The target is an RNA-binding S4 domain-containing protein from Marinicauda, possibly a single domain of it. Its binding site is mostly strands, with a hydrophobic patch bordered by charged and polar side chains. The binder is a nanobody, numbered sequentially along its chain.

Target sequence: MPQALGIQPGHRRREGVSEAGLDKPSSQRCDLWLFRARFFKSRAAATRFVDAGHVRVDRFGQIQRIERASFAVRPADILIFVIGQTALRLRVEDLADRRGPAREAQALYERLDQTM

Starting nanobody: QVQLVESGGGVVQPGRSLRLSCAASGSGGILYIMGWYRQAPGKQRELVASIYVRTGDTNYADSVKGRFTISRDNSKNTMYLQMNSLKPEDTAVYYCYAIYLIRGEGGILLLRDYWGQGTQVTVSS

The predicted pose of the binder on its target:
């Protein structure tokens, strides 16, 4: 997981200043979100899946293929991908701060469609 | 294996209408999403309209809402874009776009993108 956000010193969650606790991120890496939403058992599997171009995003009616696992997803994005034998269309409802239990993960999205 | 063939482009005066068609042919998949993109000279390609086949949900670019209508004929695997009240700003190459749900080797389910070759729409007096 690339932390530190490239070469910027001191830009990660720091020190508990005014941004801590009040600073809800507005976006999250696609691979991390998929992992925390429990679509993959490991972060590495999610990263490989997204880097291979298997996820598309519909954002404000514009559909594009996600080319890098670091692509930042946001609430209201619609993600389109296949897991196993099921094609899924999901709306991102929230971002996750951890990979929690299944009930918590399921609250991160709404299924708009699924096809077998 | 899937081929998308556009038709209906042309040169028209402002305020007139055109209807684009896209016929999808080929085997082995279930049509999942269809849509129309356009690209004007010097601009990036943009999605104009799309439809999710299973649900009928549609999306439109803000610049065409109320003027353009996407529709499908399920029995023919054909999609249409009715373009009314055309403006010079609508001048572009229009591309048919589709995502199919296909089965690859070993029965693995995949999404695959297909593009048409494009049809020119020119709105000018």
């Amino acid at each position: 997981m690339p932390q530190a956000l490239g070469i910027q010193p001191g830009h990660r969650r720091r020190e508990g200043v005014s941004e801590a606790g009040l600073d809800k991120p507005s976006s999250q890496r696609c691979d991390l979100w998929l992992f925390r939403a429990r679509f993959f058992k490991s972060r590495a599997a999610a990263t490989r899946f997204v880097d291979a171009g298997h996820v598309r995003v519909d954002r404000f009616g514009q559909i594009q293929r996600i080319e890098r696992a670091s692509f930042a997803v946001r609430p209201a994005d619609i993600l389109i991908f296949v897991i196993g034998q099921t094609a899924l269309r999901l709306r991102v409802e929230d971002l996750a701060d951890r990979r929690g239990p299944a009930r918590e993960a399921q609250a991160l999205y709404e299924r708009l469609d699924q096809t077998m | 294996q899937v081929q998308l063939v556009e038709s209906g482009g042309g040169v028209v005066q402002p305020g007139r209408s055109l209807r684009l068609s896209c016929a999808a042919s080929g085997s082995g998949g279930i049509l999942y999403i269809m849509g129309w993109y356009r690209q004007a000279p010097g601009k990036q390609r943009e999605l104009v309209a799309s439809i999710y086949v299973r649900t009928g949900d549609t999306n439109y670019a803000d610049s065409v809402k109320g003027r353009f209508t996407i529709s499908r004929d399920n029995s023919k695997n054909t999609m249409y874009l009715q373009m009314n009240s055309l403006k010079p700003e609508d001048t572009a190459v229009y591309y048919c776009y589709a995502i199919y749900l296909i089965r690859g080797e070993g029965g693995i389910l995949l999404l695959r993108d297909y593009w048409g070759q494009g049809t020119q729409v020119t709105v000018s007096s």

The nanobody's CDR1 and CDR3 loops cover target I80, V82 and A87, while CDR2 meets target D58, R89 and D113. Its framework lies against target Q62 and I63.

All structures and outcomes here are computed by a model, and none is measured. Each design is made from, and compared with, the best design so far, initially the starting nanobody. Substitutions are always in the binder, as are residues not marked as the target's.

## Design 1: positions 30, 54 and 99

The substitutions are I to T at position 30, R to S at 54 and I to M at 99. I30 has no steady contact, R54 forms a salt bridge with target D113, and I99 grazes target R56.

Predicted binding is essentially unchanged, so the starting nanobody stays. S54 hydrogen bonds to target D113 and M99 packs against target R56. The salt bridge appears replaceable in this combination.

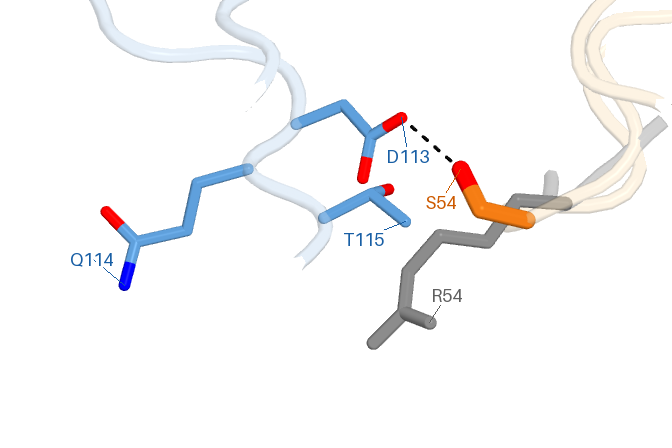
R to S at position 54 near target D113, Q114 and T115, with the old side chain gray, the new one orange and the target blue. In every panel, a dashed line is a polar contact in that particular model; the discussion ignores those that don't recur across predictions.

## Design 2: positions 50 and 111

This design changes S to D at position 50 and L to M at 111. S50 brushes target I63, while L111, in CDR3, rests on target I80, F81 and V82.

It is predicted to bind worse. M111 keeps those hydrophobic partners, but D50 puts a negative charge near target D58, so repulsion is a plausible cause.

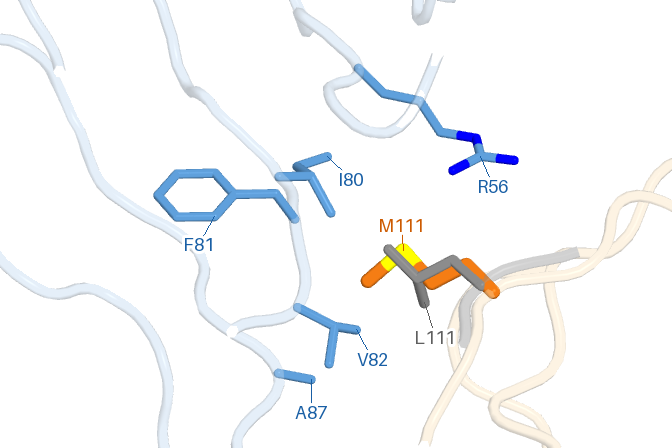
L to M at position 111, with target I80, F81 and V82.

## Design 3: positions 57, 103 and 111

Here the substitutions are D to L at position 57, R to F at 103 and L to F at 111. D57 forms a salt bridge with target R89, R103 hydrogen bonds to target Q85, and L111 covers the hydrophobic patch.

Predicted binding is reduced. F111 extends its packing to target A87, but neither L57 nor F103 can replace the polar bond it removes. Those losses may outweigh the extra packing.

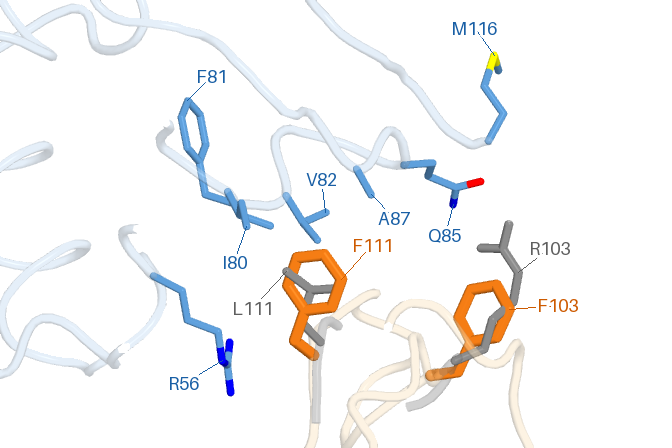
L to F at position 111 and R to F at 103, with target I80, V82, Q85 and A87.

## Design 4: positions 52 and 103

Y to G at position 52 accompanies R to Q at 103. Y52, in CDR2, hydrogen bonds to target D58 and packs against target I80 and R89; R103 bonds to target Q85.

The design is much less likely to bind, by the model. G52 scarcely reaches target R89, Q103 has no steady partner, and framework hydrogen bonds to target Q62 and I63 disappear. Removing the ring probably leaves a central gap.

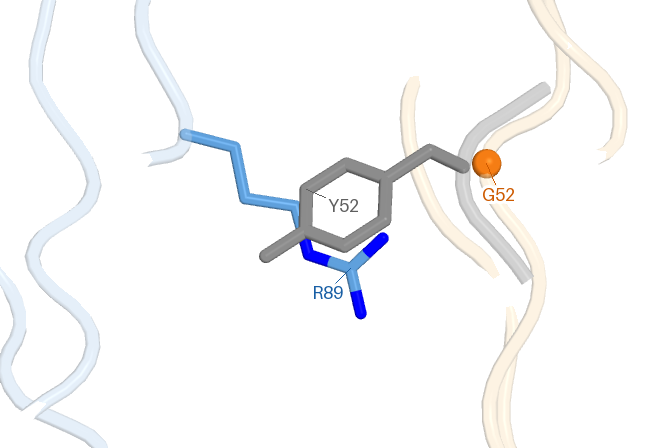
Y to G at position 52 near target R89, with the old binder laid onto the new pose.

## Design 5: positions 52 and 111

The substitutions are Y to V at position 52 and L to I at 111. Both original residues pack on target I80, and Y52 also bonds to target D58.

Predicted binding is greatly reduced. The binder shifts, with I111 still on the hydrophobic patch but V52 against target D113. Valine has neither tyrosine's reach nor its hydroxyl, which may explain the movement.

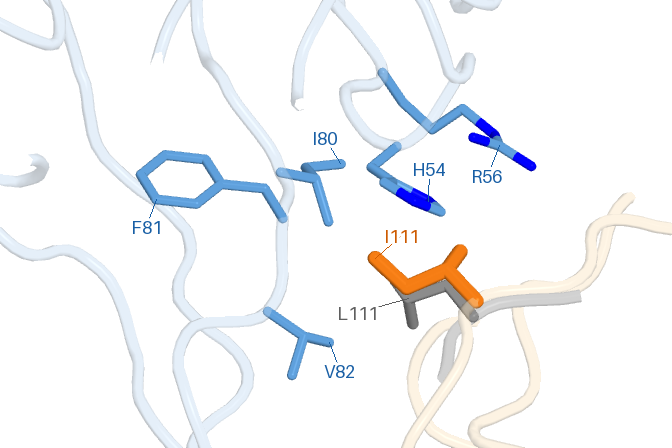
L to I at position 111, with target R56, I80, F81 and V82.

## Design 6: positions 55, 59 and 107

This design changes T to K at position 55, N to H at 59 and G to T at 107. T55 and N59 hydrogen bond to target R89 and D58 respectively, and G107 skims target Q85.

Together these are predicted to diminish binding. K55 bonds to the backbone of target L112, and the T107 backbone to target Q85. However, both original hydrogen bonds vanish along with R54's salt bridge, apparently a poor exchange.

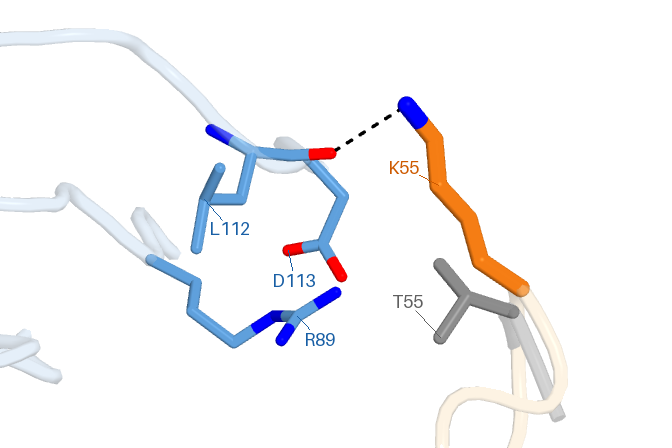
T to K at position 55, with target R89, L112 and D113.

## Design 7: positions 52 and 113

Y to V at position 52 is paired with D to W at 113. Y52 spans target D58, I80 and R89, and the binder's D113 forms a salt bridge with target R56.

The pair is predicted to bind far worse. The model cannot place the binder with confidence, so new contacts are unknown. Losing two polar anchors together is a possible reason.

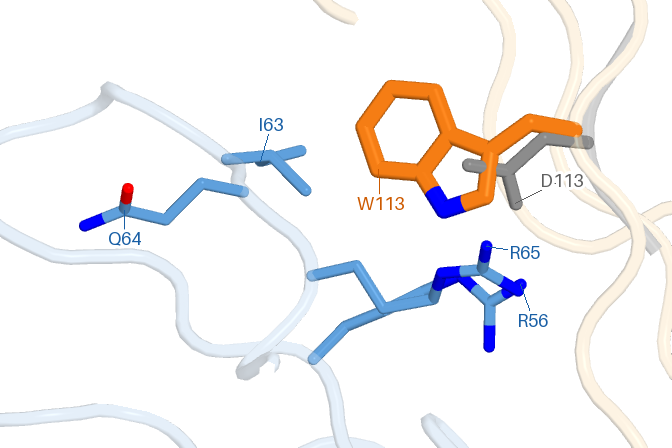
D to W at binder position 113 near target R56 and R65, with the variant laid onto the earlier pose.

## Design 8: positions 32, 110 and 112

The substitutions are Y to D at position 32, L to I at 110 and R to T at 112. Y32, in CDR1, packs on target I80 and A87; L110 and R112 only graze target V82 and R56 respectively.

By the model, this design is less likely to bind. D32 hardly reaches target I80, and I110 loses steady contact. A short, charged side chain probably covers this nonpolar surface poorly.

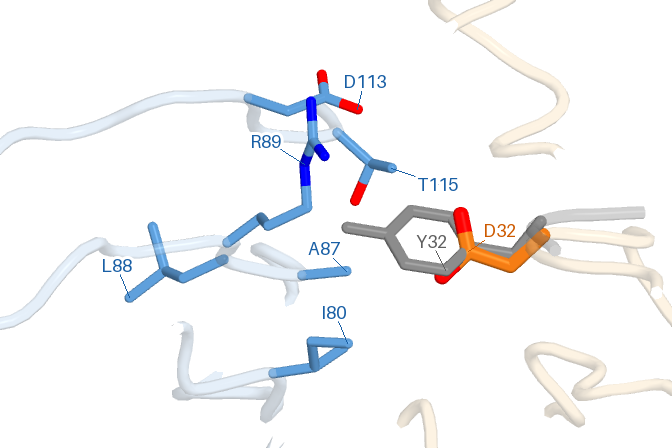
Y to D at position 32, with target I80, A87 and R89.

## Design 9: positions 55, 100 and 112

Here the changes are T to W at position 55, Y to V at 100 and R to A at 112. T55 bonds to target R89 and packs on target D113, Y100 has no steady contact, and R112 brushes target R56.

Predicted binding is improved, making this the best design so far. W55 packs against target R89 and D113 and hydrogen bonds to the backbone of target T115. V100 and A112 add no contacts, though alanine removes a positive charge near target R56. Broader packing or weaker repulsion could contribute, but no substitution is isolated.

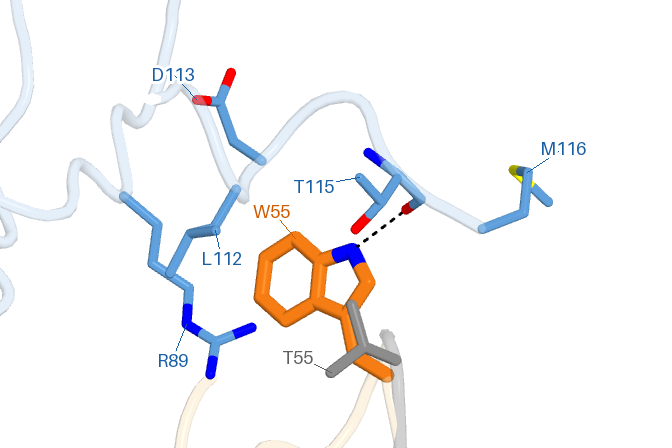
T to W at position 55, with target R89, D113 and T115.

## Design 10: positions 33 and 109

The substitutions are I to L at position 33 and L to Q at 109. I33 packs on target I63, and L109 on target V82 and Q85.

They are predicted to boost binding, and the design becomes the best so far. L33 keeps its partner, while Q109 only skims target V82. Elsewhere, Y32 bonds to target D113, L101 packs on target T115 and R103 bonds to the backbone of target M116, although W55 loses its hold on target R89 and T115. The gain may come indirectly, from the loops settling differently.

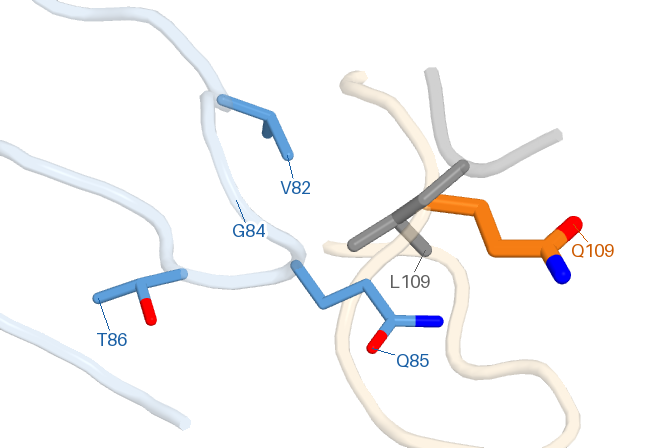
L to Q at position 109, with target V82 and Q85.

## Design 11: positions 50, 99 and 110

This design changes S to T at position 50, I to T at 99 and L to M at 110. All three touch lightly: S50 at target G61 and I63, I99 at target R56 and I63, and L110 at target V82.

Predicted binding is sharply reduced. T50 packs on target I63 and T99 on target R56, yet the newly acquired contacts of Y32, L101 and R103 disappear. Small changes seem able to unsettle distant parts of the interface.

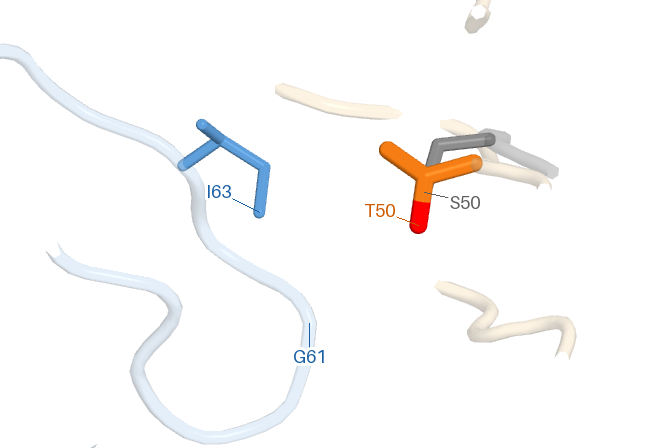
S to T at position 50, with target G61 and I63.

## Design 12: positions 101 and 102

L to I at position 101 comes with I to V at 102. L101 packs on target A87 and T115, whereas I102 has no steady partner.

The design is predicted to bind much worse. I101 keeps only target A87, and neighbouring CDR3 residues lose contacts with target V82, Q85 and M116. Isoleucine branches closer to the backbone than leucine, which may disturb the loop in this setting.

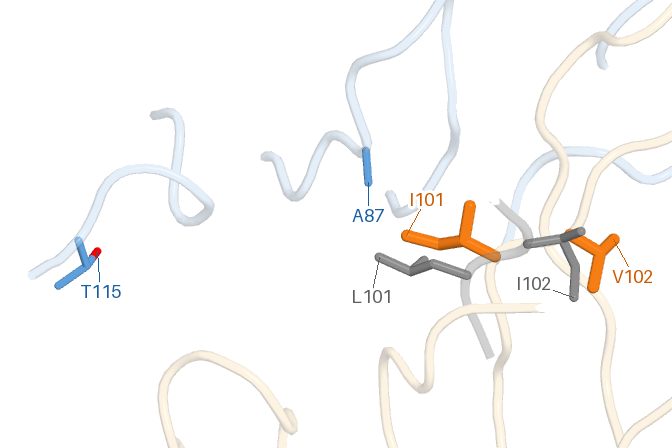
L to I at position 101 and I to V at 102, with target A87 and T115.

## Design 13: positions 58 and 110

The substitutions are T to I at position 58 and L to I at 110. T58 makes no steady contact, and L110 grazes target V82.

The model finds binding far less likely. Both sites remain peripheral, but Y32, L101 and R103 let go of target D113, T115 and M116. Contacts at the substituted positions do not explain the drop.

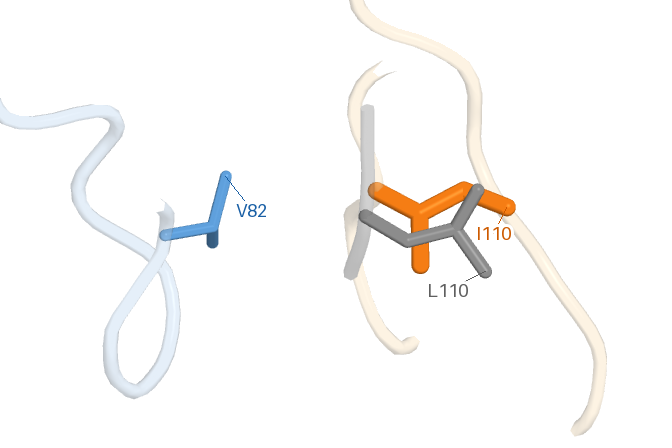
L to I at position 110, beside target V82.

## Design 14: positions 55 and 58

W to T at position 55 is combined with T to I at 58. W55 packs on target D113, and T58 has no steady partner.

Predicted binding is about the same, and design 10 remains the best so far. T55 keeps that packing and regains its hydrogen bond to target R89. Tryptophan therefore seems dispensable here. I58 appears tolerated, casting suspicion on I110 in design 13.

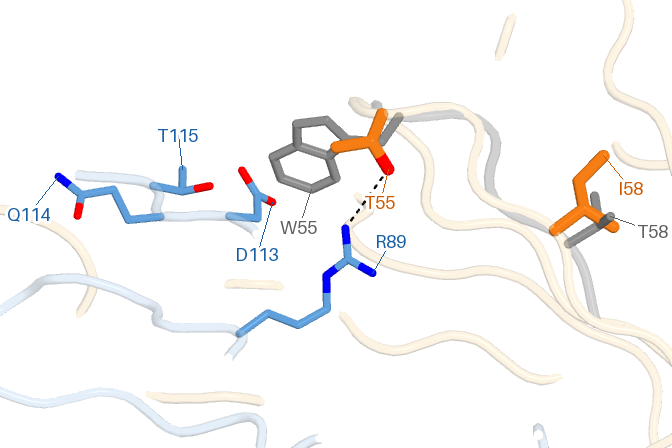
W to T at position 55 and T to I at 58, with target R89 and D113.

## Design 15: positions 101 and 110

This design changes L to I at both position 101 and position 110. L101 rests on target A87 and T115, and L110 brushes target V82.

Predicted binding is strongly reduced. I110 packs on target H54, but I101 only skims target V82 and A87, and CDR3 loses hydrogen bonds to target Q85 and M116. A change in loop shape is again plausible.

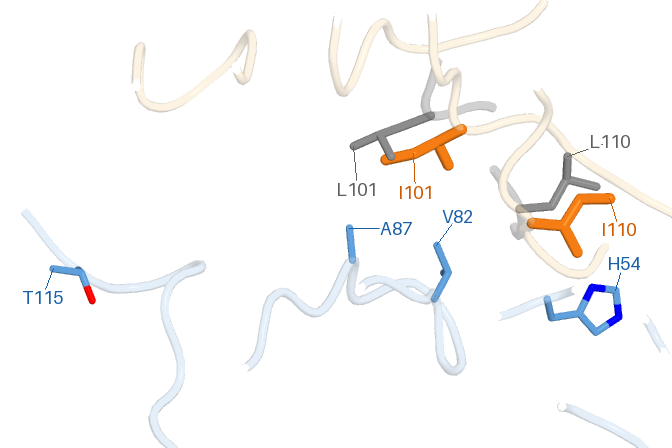
L to I at positions 101 and 110, with target H54, V82, A87 and T115.

## Design 16: positions 32 and 33

The substitutions are Y to E at position 32 and L to I at 33. Y32 packs on target I80 and bonds to target D113; L33 packs on target I63.

These are predicted to diminish binding greatly. I33 retains target I63, but E32 touches target A87 in place of tyrosine's partners. As in design 8, an acid seems a poor replacement for the ring, though reverting position 33 may also matter.

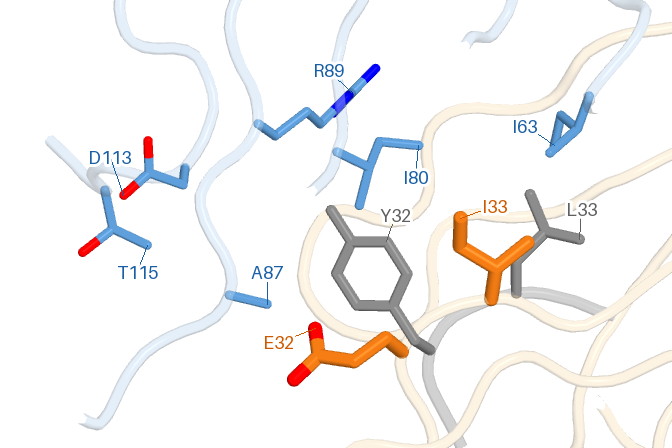
Y to E at position 32 and L to I at 33, with target I63, I80, A87 and D113.

## Design 17: positions 99, 101 and 110

I to M at position 99 joins L to I at 101 and 110. I99 grazes target R56 and I63, L101 packs on target A87 and T115, and L110 skims target V82.

Predicted binding is roughly unchanged, so the design is not carried forward. The binder shifts, placing M99 on target R56 and I80 and I101 on target V82, while Y52 loses its bond to target D58. Only M99 separates this from design 15, so it offsets that loss, perhaps because its flexible chain supports another fit.

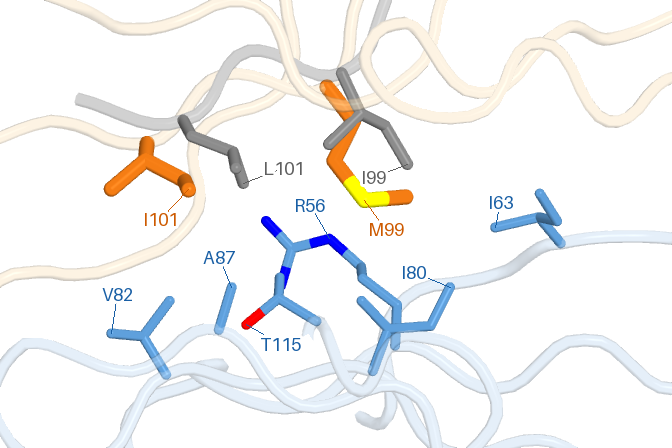
I to M at position 99 and L to I at 101, with target R56, I80, V82 and A87.

## Design 18: positions 52 and 106

The substitutions are Y to D at position 52 and G to A at 106. Y52 contacts target D58, I80 and R89, while G106 brushes target Q85.

This design is predicted to bind far worse, and no reliable pose emerges. Aspartate would remove the ring and bring like charge toward target D58, although A106 cannot be excluded as a cause.

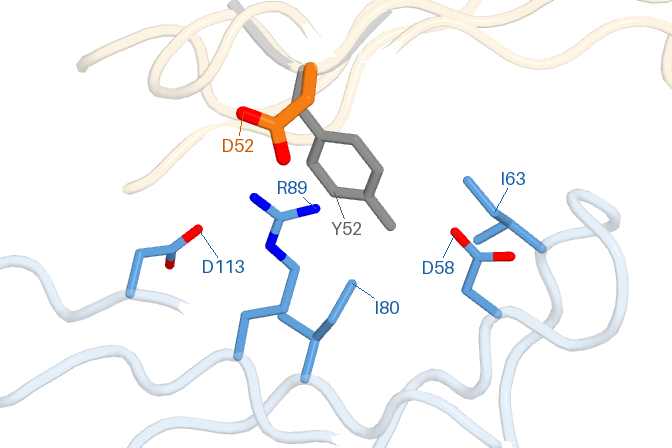
Y to D at position 52 near target D58, I80 and R89, with the variant laid onto the earlier pose.

## The resulting nanobody

Design 10 is the best overall. It carries L33, W55, V100, Q109 and A112, has a confidently modelled interface, and is predicted to bind far better than the starting nanobody.

Final sequence: QVQLVESGGGVVQPGRSLRLSCAASGSGGILYLMGWYRQAPGKQRELVASIYVRWGDTNYADSVKGRFTISRDNSKNTMYLQMNSLKPEDTAVYYCYAIVLIRGEGGIQLLADYWGQGTQVTVSS

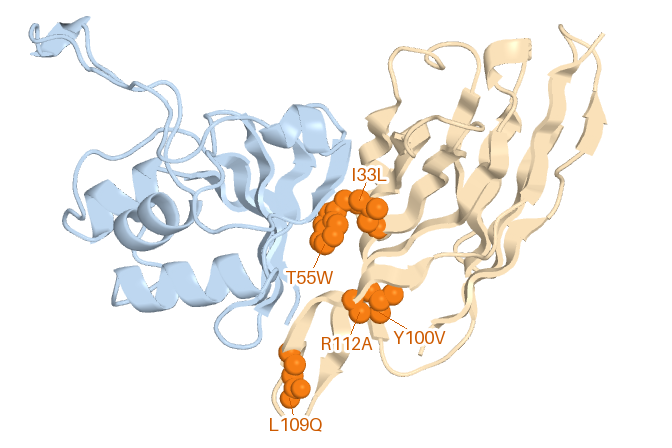
The final complex, with the target pale blue, the binder pale orange and side chains that differ from the start as orange spheres.

## What the target asks of a binder

The predictions favor hydrophobic cover for target I63, I80, V82 and A87, supplied by Y32, L33, L101, I108 and L111. Tyrosine at 52 is the best-supported choice: its ring packs while its hydroxyl can bond to target D58, and every design replacing it is predicted to bind far worse, though always alongside another substitution.

Around this core, the predictions favor complementary charges, with D57 facing target R89 and the binder's D113 facing target R56 and R65. R103, E105 and I108 add hydrogen bonds to target M116 and Q85. Position 55 appears to accept tryptophan or threonine.

The predictions argue against acids at 32, 50 and 52, and against small residues at 52. They also discourage isoleucine at 101 and 110 together without a compensating change such as M99, since even conservative substitutions in CDR3 can cost contacts elsewhere.